The binder covers a surface of the lasso peptide biosynthesis B2 protein from Isoptericola that is formed by strands, neighboring helices and loops, with nonpolar patches lying among basic side chains. Every structure and outcome described here is computed, and none comes from a binding measurement.

Target sequence: MSGADVARRAARRLGRVPVALGAAGRVLAAEALLRTTRLPTMARLMGTPLASRDDAASAVAGPLDLSDAEARRMRAVGRVLRLSPFGSTCLRRALCAGHALRRRGPRLVVGVAKRDGVVSAHAWLVVDGVNLDPDGSVEFLPLSLGEGSVTA

Starting minibinder, 77 residues: SEEEEEKEIKKKLKALSKEIIKNYKKGIPPTPKQMKLFFKYLNEASELDEEVLEILEKMIEVLGKALQKEIYPMFFQ

Predicted structure:
Amino acid sequence: MSGADVARRAARRLGRVPVALGAAGRVLAAEALLRTTRLPTMARLMGTPLASRDDAASAVAGPLDLSDAEARRMRAVGRVLRLSPFGSTCLRRALCAGHALRRRGPRLVVGVAKRDGVVSAHAWLVVDGVNLDPDGSVEFLPLSLGEGSVTA
Amino acid sequence: SEEEEEKEIKKKLKALSKEIIKNYKKGIPPTPKQMKLFFKYLNEASELDEEVLEILEKMIEVLGKALQKEIYPMFFQ
């Protein structure tokens, strides 16, 4: 094994540390917000405000080109959540992924479905009209969640 | 009739949701019994029509911290 091979491996590991720390920060921020505030506010503060029903309904599956940096942040979020004591739930994944992509203008969608007589919810992202979870969201009816006007 | 039963379930769901929201705005969180009854009526409603969806939308928007304990774990997977 050459010294150049060792150096390349070390550089790759060093590049992962800041991205992993960023992902851990996102997971902790999402958890703090989940415990202290309401969904419309936490979505806005994470940089992924709630989608309108029309935006959610018109979103399609399709290509969304992510930069290398964006893809690295998304993978790191996934890894940190899987190791997290808080769990890797759909709402946590969507909030953290949305913050990681916040410069792309993501919108958080919450939908509901009834299966075997039980209502459940799912959360996913829409970016540039693209549904980022088309297979997981297919049975869910998007909700129209406002800007918090009900609470005023 | 089946139509009358559905109308009654939605009436109970709407009334309960209004009571929960009203009390929450006064600083009174929903009780575990109220949340259990809310989900019972929600599940008994035959469809997620516009009226039911509006009730859910209001509940989710208003009940952040209470939802974390009673709704988010059971509601979001």

In the starting model, the end of binder helix 2 and the following loop meet target V112, K114 and V119. Helix 3 runs along the target loop around L145, while helix 4 and the tail reach target L34, L91 and A121. Each variant is made from, and compared with, the best binder so far, called the parent sequence.

## Variant 1: E57H

E57H, in helix 3, is expected to reduce affinity sharply. The glutamate forms a salt bridge with target R53, hydrogen-bonds to the backbone of S144 and lies along L143 to L145. Histidine retains only the L145 contact, and binder I60 and E61 also lose their hold on this loop. A carboxylate seems to anchor the helix in a way that a mostly neutral ring cannot.

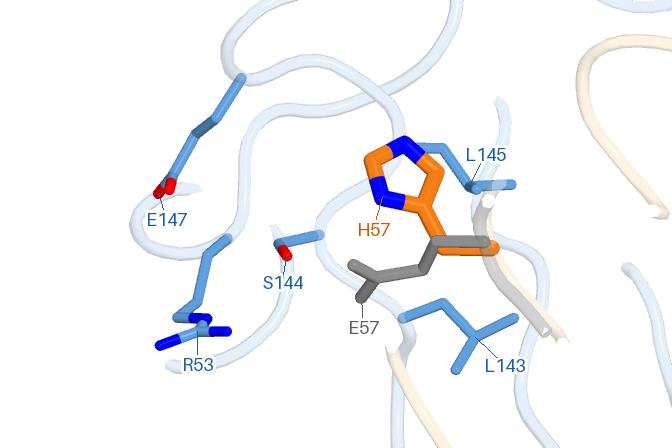
E57H beside target R53 and L143 to L145, with the old side chain gray, the new one orange and target residues blue. The close-ups each come from a single predicted structure, whose polar contacts are dashed; the text counts only contacts that most of the models share.

## Variant 2: K65P/I71F

Predicted affinity increases with K65P/I71F, and this helix 4 variant becomes the parent sequence. Where lysine only grazes target R35 and T37, proline rests against R35, T36 and T37. Proline suits the start of a helix, and its introduction removes a positive charge near an arginine. Position 71 has no steady target contact before or after, but the two contributions cannot be separated.

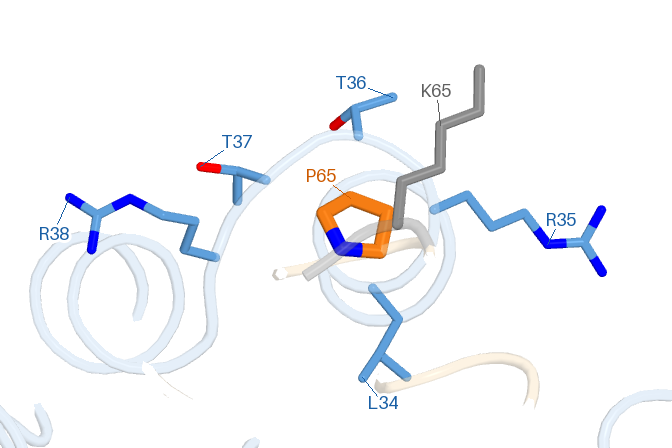
K65P with target residues L34 to R38.

## Variant 3: L63M/F76Q

L63M/F76Q is predicted to improve binding and is carried forward. In the parent sequence, the tail residue F76 touches only target L91. Glutamine instead makes a backbone-to-backbone hydrogen bond with target A121 and lies against F140, while binder Y72 gains a hydrogen bond to the backbone of target L34. M63, in the loop before helix 4, merely brushes target R38. A better seated tail may explain the gain, though neither mutation is tested alone.

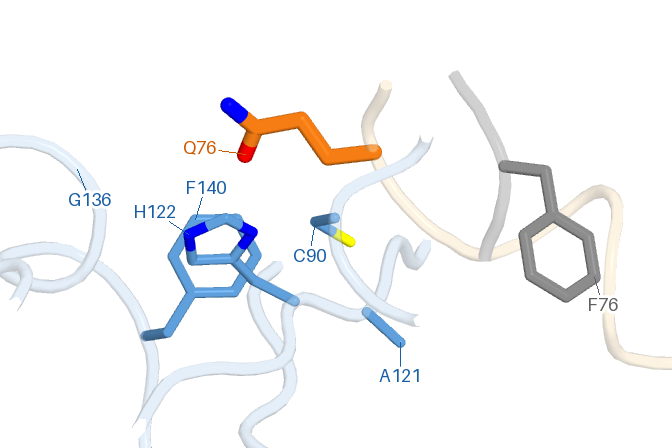
F76Q near target C90, A121 and F140, with the old binder laid onto the new pose.

## Variant 4: V62D/F75L

V62D/F75L is inferior by the score. By this stage binder F75, in the tail, fills a pocket lined by target C90, L91, V110, A121, H122 and A123. Leucine loses C90, V110 and A123, suggesting that it is too small for the space. The aspartate at the end of helix 3 gives up valine's slight contact with target R38 and may share the blame.

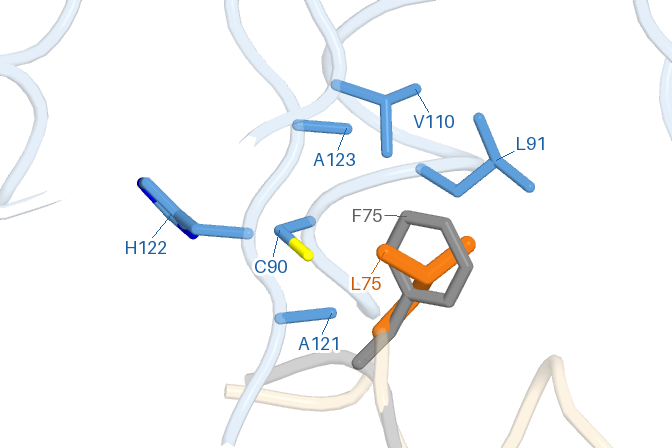
F75L among target C90, L91, V110 and A121 to A123.

## Variant 5: L48I

L48I leaves predicted affinity about the same, so the parent sequence stays. From the loop after helix 2, either isomer covers target V112, A113, K114, V119 and L141. This patch appears to tolerate a change in branching, and a new salt bridge between binder E50 and target R53 brings no evident benefit.

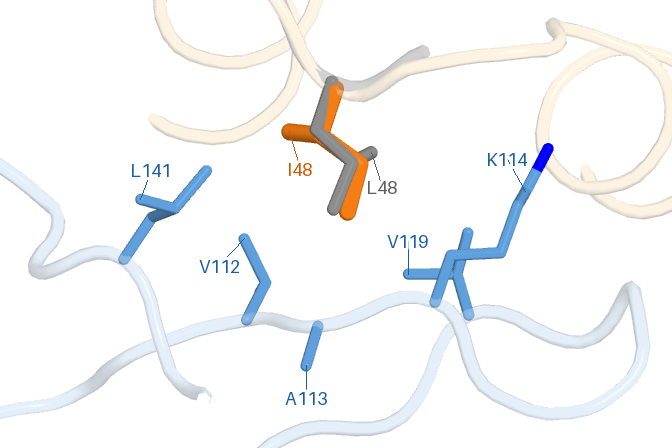
L48I against target V112 to K114, V119 and L141.

## Variant 6: F75N

With F75N, the design is less likely to bind, by the model. The small, polar asparagine makes no lasting contact with the pocket that the ring occupied, probably because it matches the largely nonpolar lining poorly. The binder also shifts, bringing its K25 near the like charge of target R38.

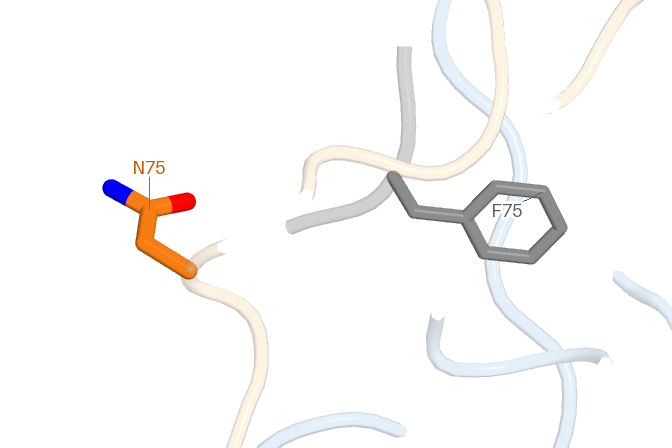
F75N, with the old binder laid onto the new pose.

## Variant 7: A45R/L48G

Predicted affinity decreases steeply with A45R/L48G. Loop position 45 keeps its backbone hydrogen bond to target K114, but glycine loses the whole patch around target V112 that leucine covered. Since isoleucine is tolerated there, missing nonpolar bulk is the likely cause, although added flexibility or the new arginine could contribute.

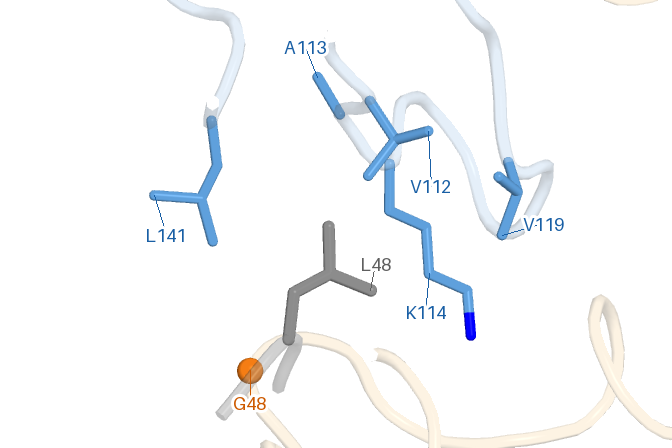
L48G opposite target V112 to K114, V119 and L141.

## Variant 8: E61V/F75K

E61V/F75K is predicted to impair binding. In helix 3, valine gains contact with target P40 and V150, but the backbone hydrogen bond to R38 disappears. Lysine leaves the phenylalanine's pocket and only skims target S88, R93 and G136 as the pose shifts. The cost of burying a charge plausibly keeps it out, though both mutations may affect the outcome.

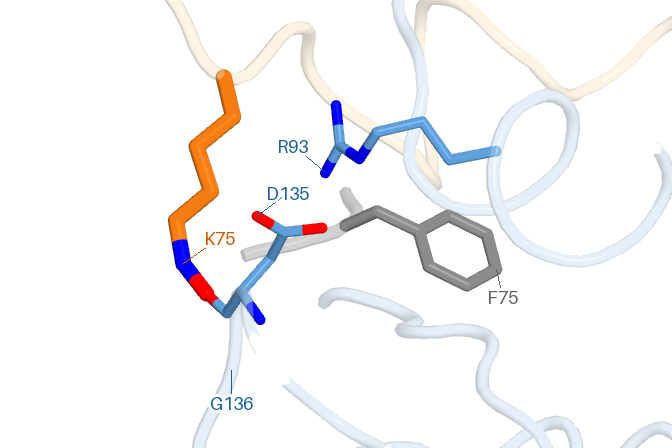
F75K near target R93, D135 and G136, with the old binder laid onto the new pose.

## Variant 9: A66E

A66E is expected to enhance affinity and joins the parent sequence. Neither residue contacts the target steadily, so any effect appears indirect. Binder M63 gains a backbone hydrogen bond to target R38 and binder K69 settles against target R35, although binder L48 loses target L141. Glutamate may stabilize the first turn of helix 4 or complement the nearby arginines at a distance.

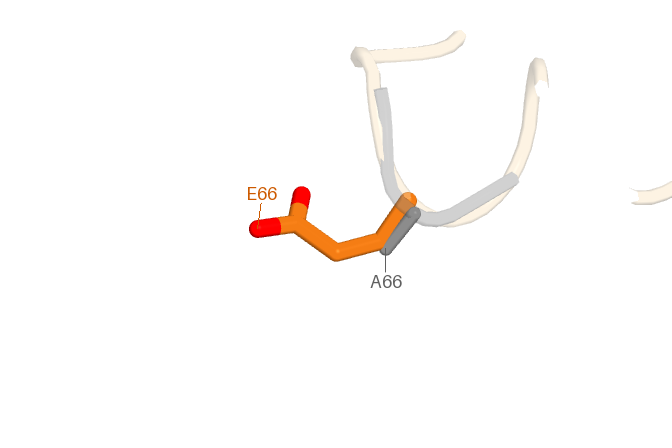
A66E, with no target residue close enough to be drawn.

## Variant 10: F75K/Q76F

F75K/Q76F is far inferior by the score. Lysine again fails to occupy the pocket, and the pose shifts. The new F76 reaches target C90 and H122 but lacks the backbone hydrogen bonds that Q76 makes with target C90 and A121. Here, a ring one position later apparently cannot make up for these losses.

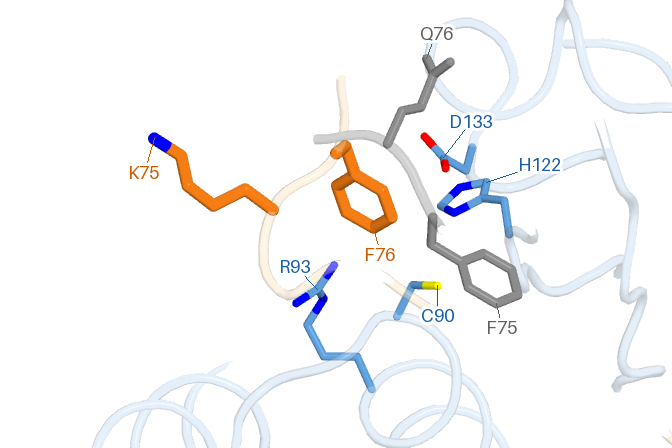
F75K/Q76F near target C90, R93, H122 and D133, with the old binder laid onto the new pose.

## Variant 11: N43Y

At the end of helix 2, N43Y is expected to reduce affinity. The backbone bond to target K114 survives, but tyrosine only leans on target V119, whose backbone the asparagine hydrogen-bonds. Contacts with target R35, T37 and R38 are lost as well. The short amide's polar bond seems more useful here than aromatic bulk.

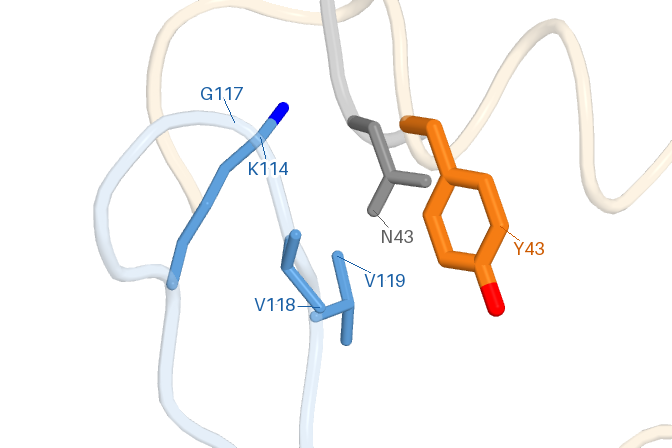
N43Y beside target K114 and G117 to V119.

## Variant 12: F75L

On its own, F75L is predicted to impair binding severely. Leucine stays in the pocket but no longer reaches target V110 or A123, and contacts with target T37 to L39 loosen. With no accompanying mutation, this result suggests that hydrophobicity is insufficient without the ring's size and shape.

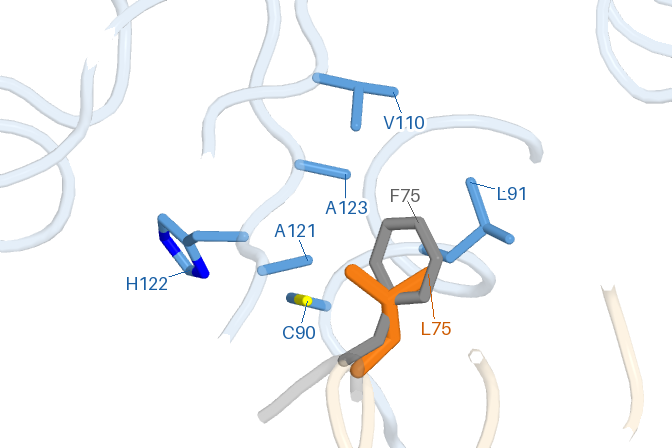
F75L with target C90, L91, V110 and A121 to A123.

## Variant 13: Q68D/Q76E

Predicted affinity decreases with Q68D/Q76E. Binder Q68, in helix 4, hydrogen-bonds to the backbone of target T37 and L39, whereas the shorter aspartate just grazes L34. E76 loses the backbone pairing with target C90 and A121 and the contact with F140. Neutral amides may fit these sites better than carboxylates, which are costly to strip of water, but each mutation's share is unknown.

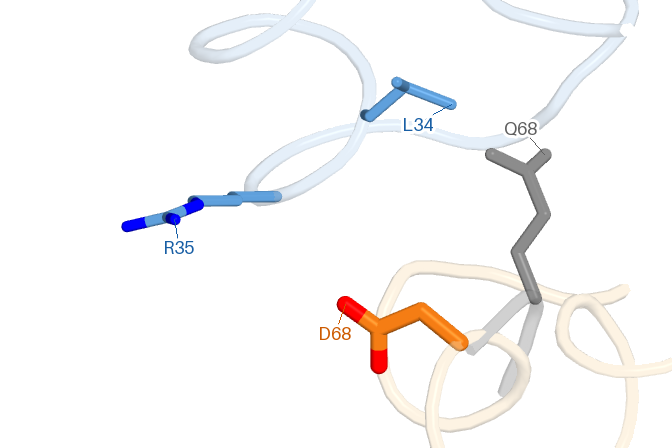
Q68D near target L34 and R35, with the old binder laid onto the new pose.

## Variant 14: N43A/M74Q

By the model, N43A/M74Q is much less likely to bind. Alanine cannot supply the side-chain hydrogen bond to target V119. Binder M74, ending helix 4, lies over target V119 and S120 and pairs with the backbone of A121, while glutamine hardly engages them. Both mutations loosen the hold on the same strand, which may account for the large effect.

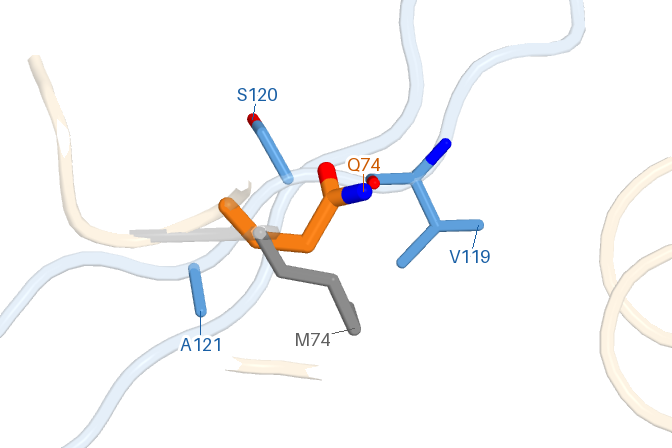
M74Q alongside target V119, S120 and A121.

## Variant 15: M74L

M74L is about equal by the score and is not adopted. Leucine gives up target V119 but preserves the S120 contact and the backbone pairing with A121. A nonpolar side chain of similar size seems enough to maintain that pairing.

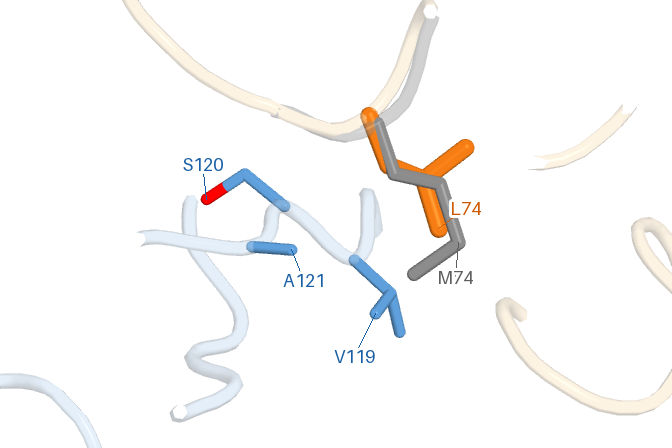
M74L alongside target V119, S120 and A121.

## Variant 16: S46W/I60W

Predicted affinity is essentially unchanged by S46W/I60W, and the parent sequence is retained. Loop position 46 still only brushes target K114. In helix 3, W60 adds target L39 to the existing L145 contact, while binder Q76 loses target F140. The extra bulk appears to be accommodated without net gain.

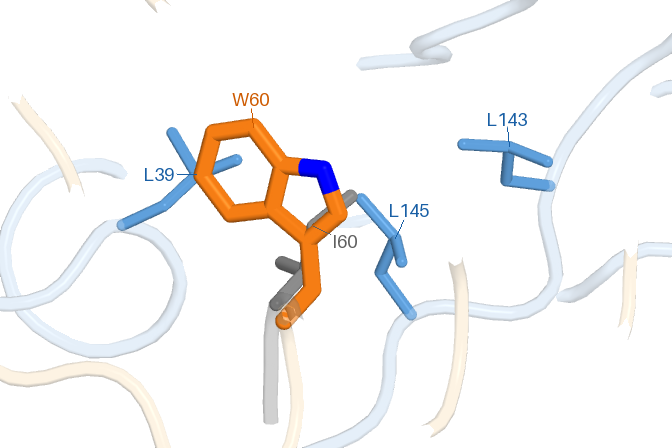
I60W near target L39, L143 and L145.

## What the target favors

The best design is variant 9, which carries L63M/K65P/A66E/I71F/F76Q. It is far superior to the start by the score, and its interface is predicted with confidence.

Final sequence: SEEEEEKEIKKKLKALSKEIIKNYKKGIPPTPKQMKLFFKYLNEASELDEEVLEILEKMIEVMGPELQKEFYPMFQQ

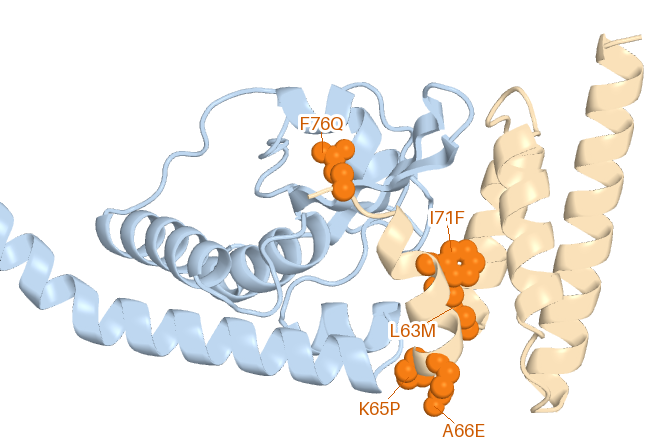
The final complex, with the target pale blue, the binder pale orange and side chains that differ from the start as orange spheres.

The predictions favor a binder with phenylalanine at 75 to fill the pocket around target L91 and V110, glutamate at 57 to meet target R53, and asparagine at 43 to bond with the backbone of target V119. Medium-sized nonpolar side chains suit the target strands: leucine or isoleucine at binder position 48, and methionine or leucine at 74. Glutamate at 66 helps without direct contact. Proline at 65 and glutamines at 68 and 76 are also favored, although that evidence comes from paired mutations.

The predictions argue against smaller or charged residues at 75, histidine at 57 and tyrosine at 43. Less certainly, they disfavor glycine at 48, glutamine at 74 and acids at 68 and 76. Tryptophans at 46 and 60 together offer no predicted advantage.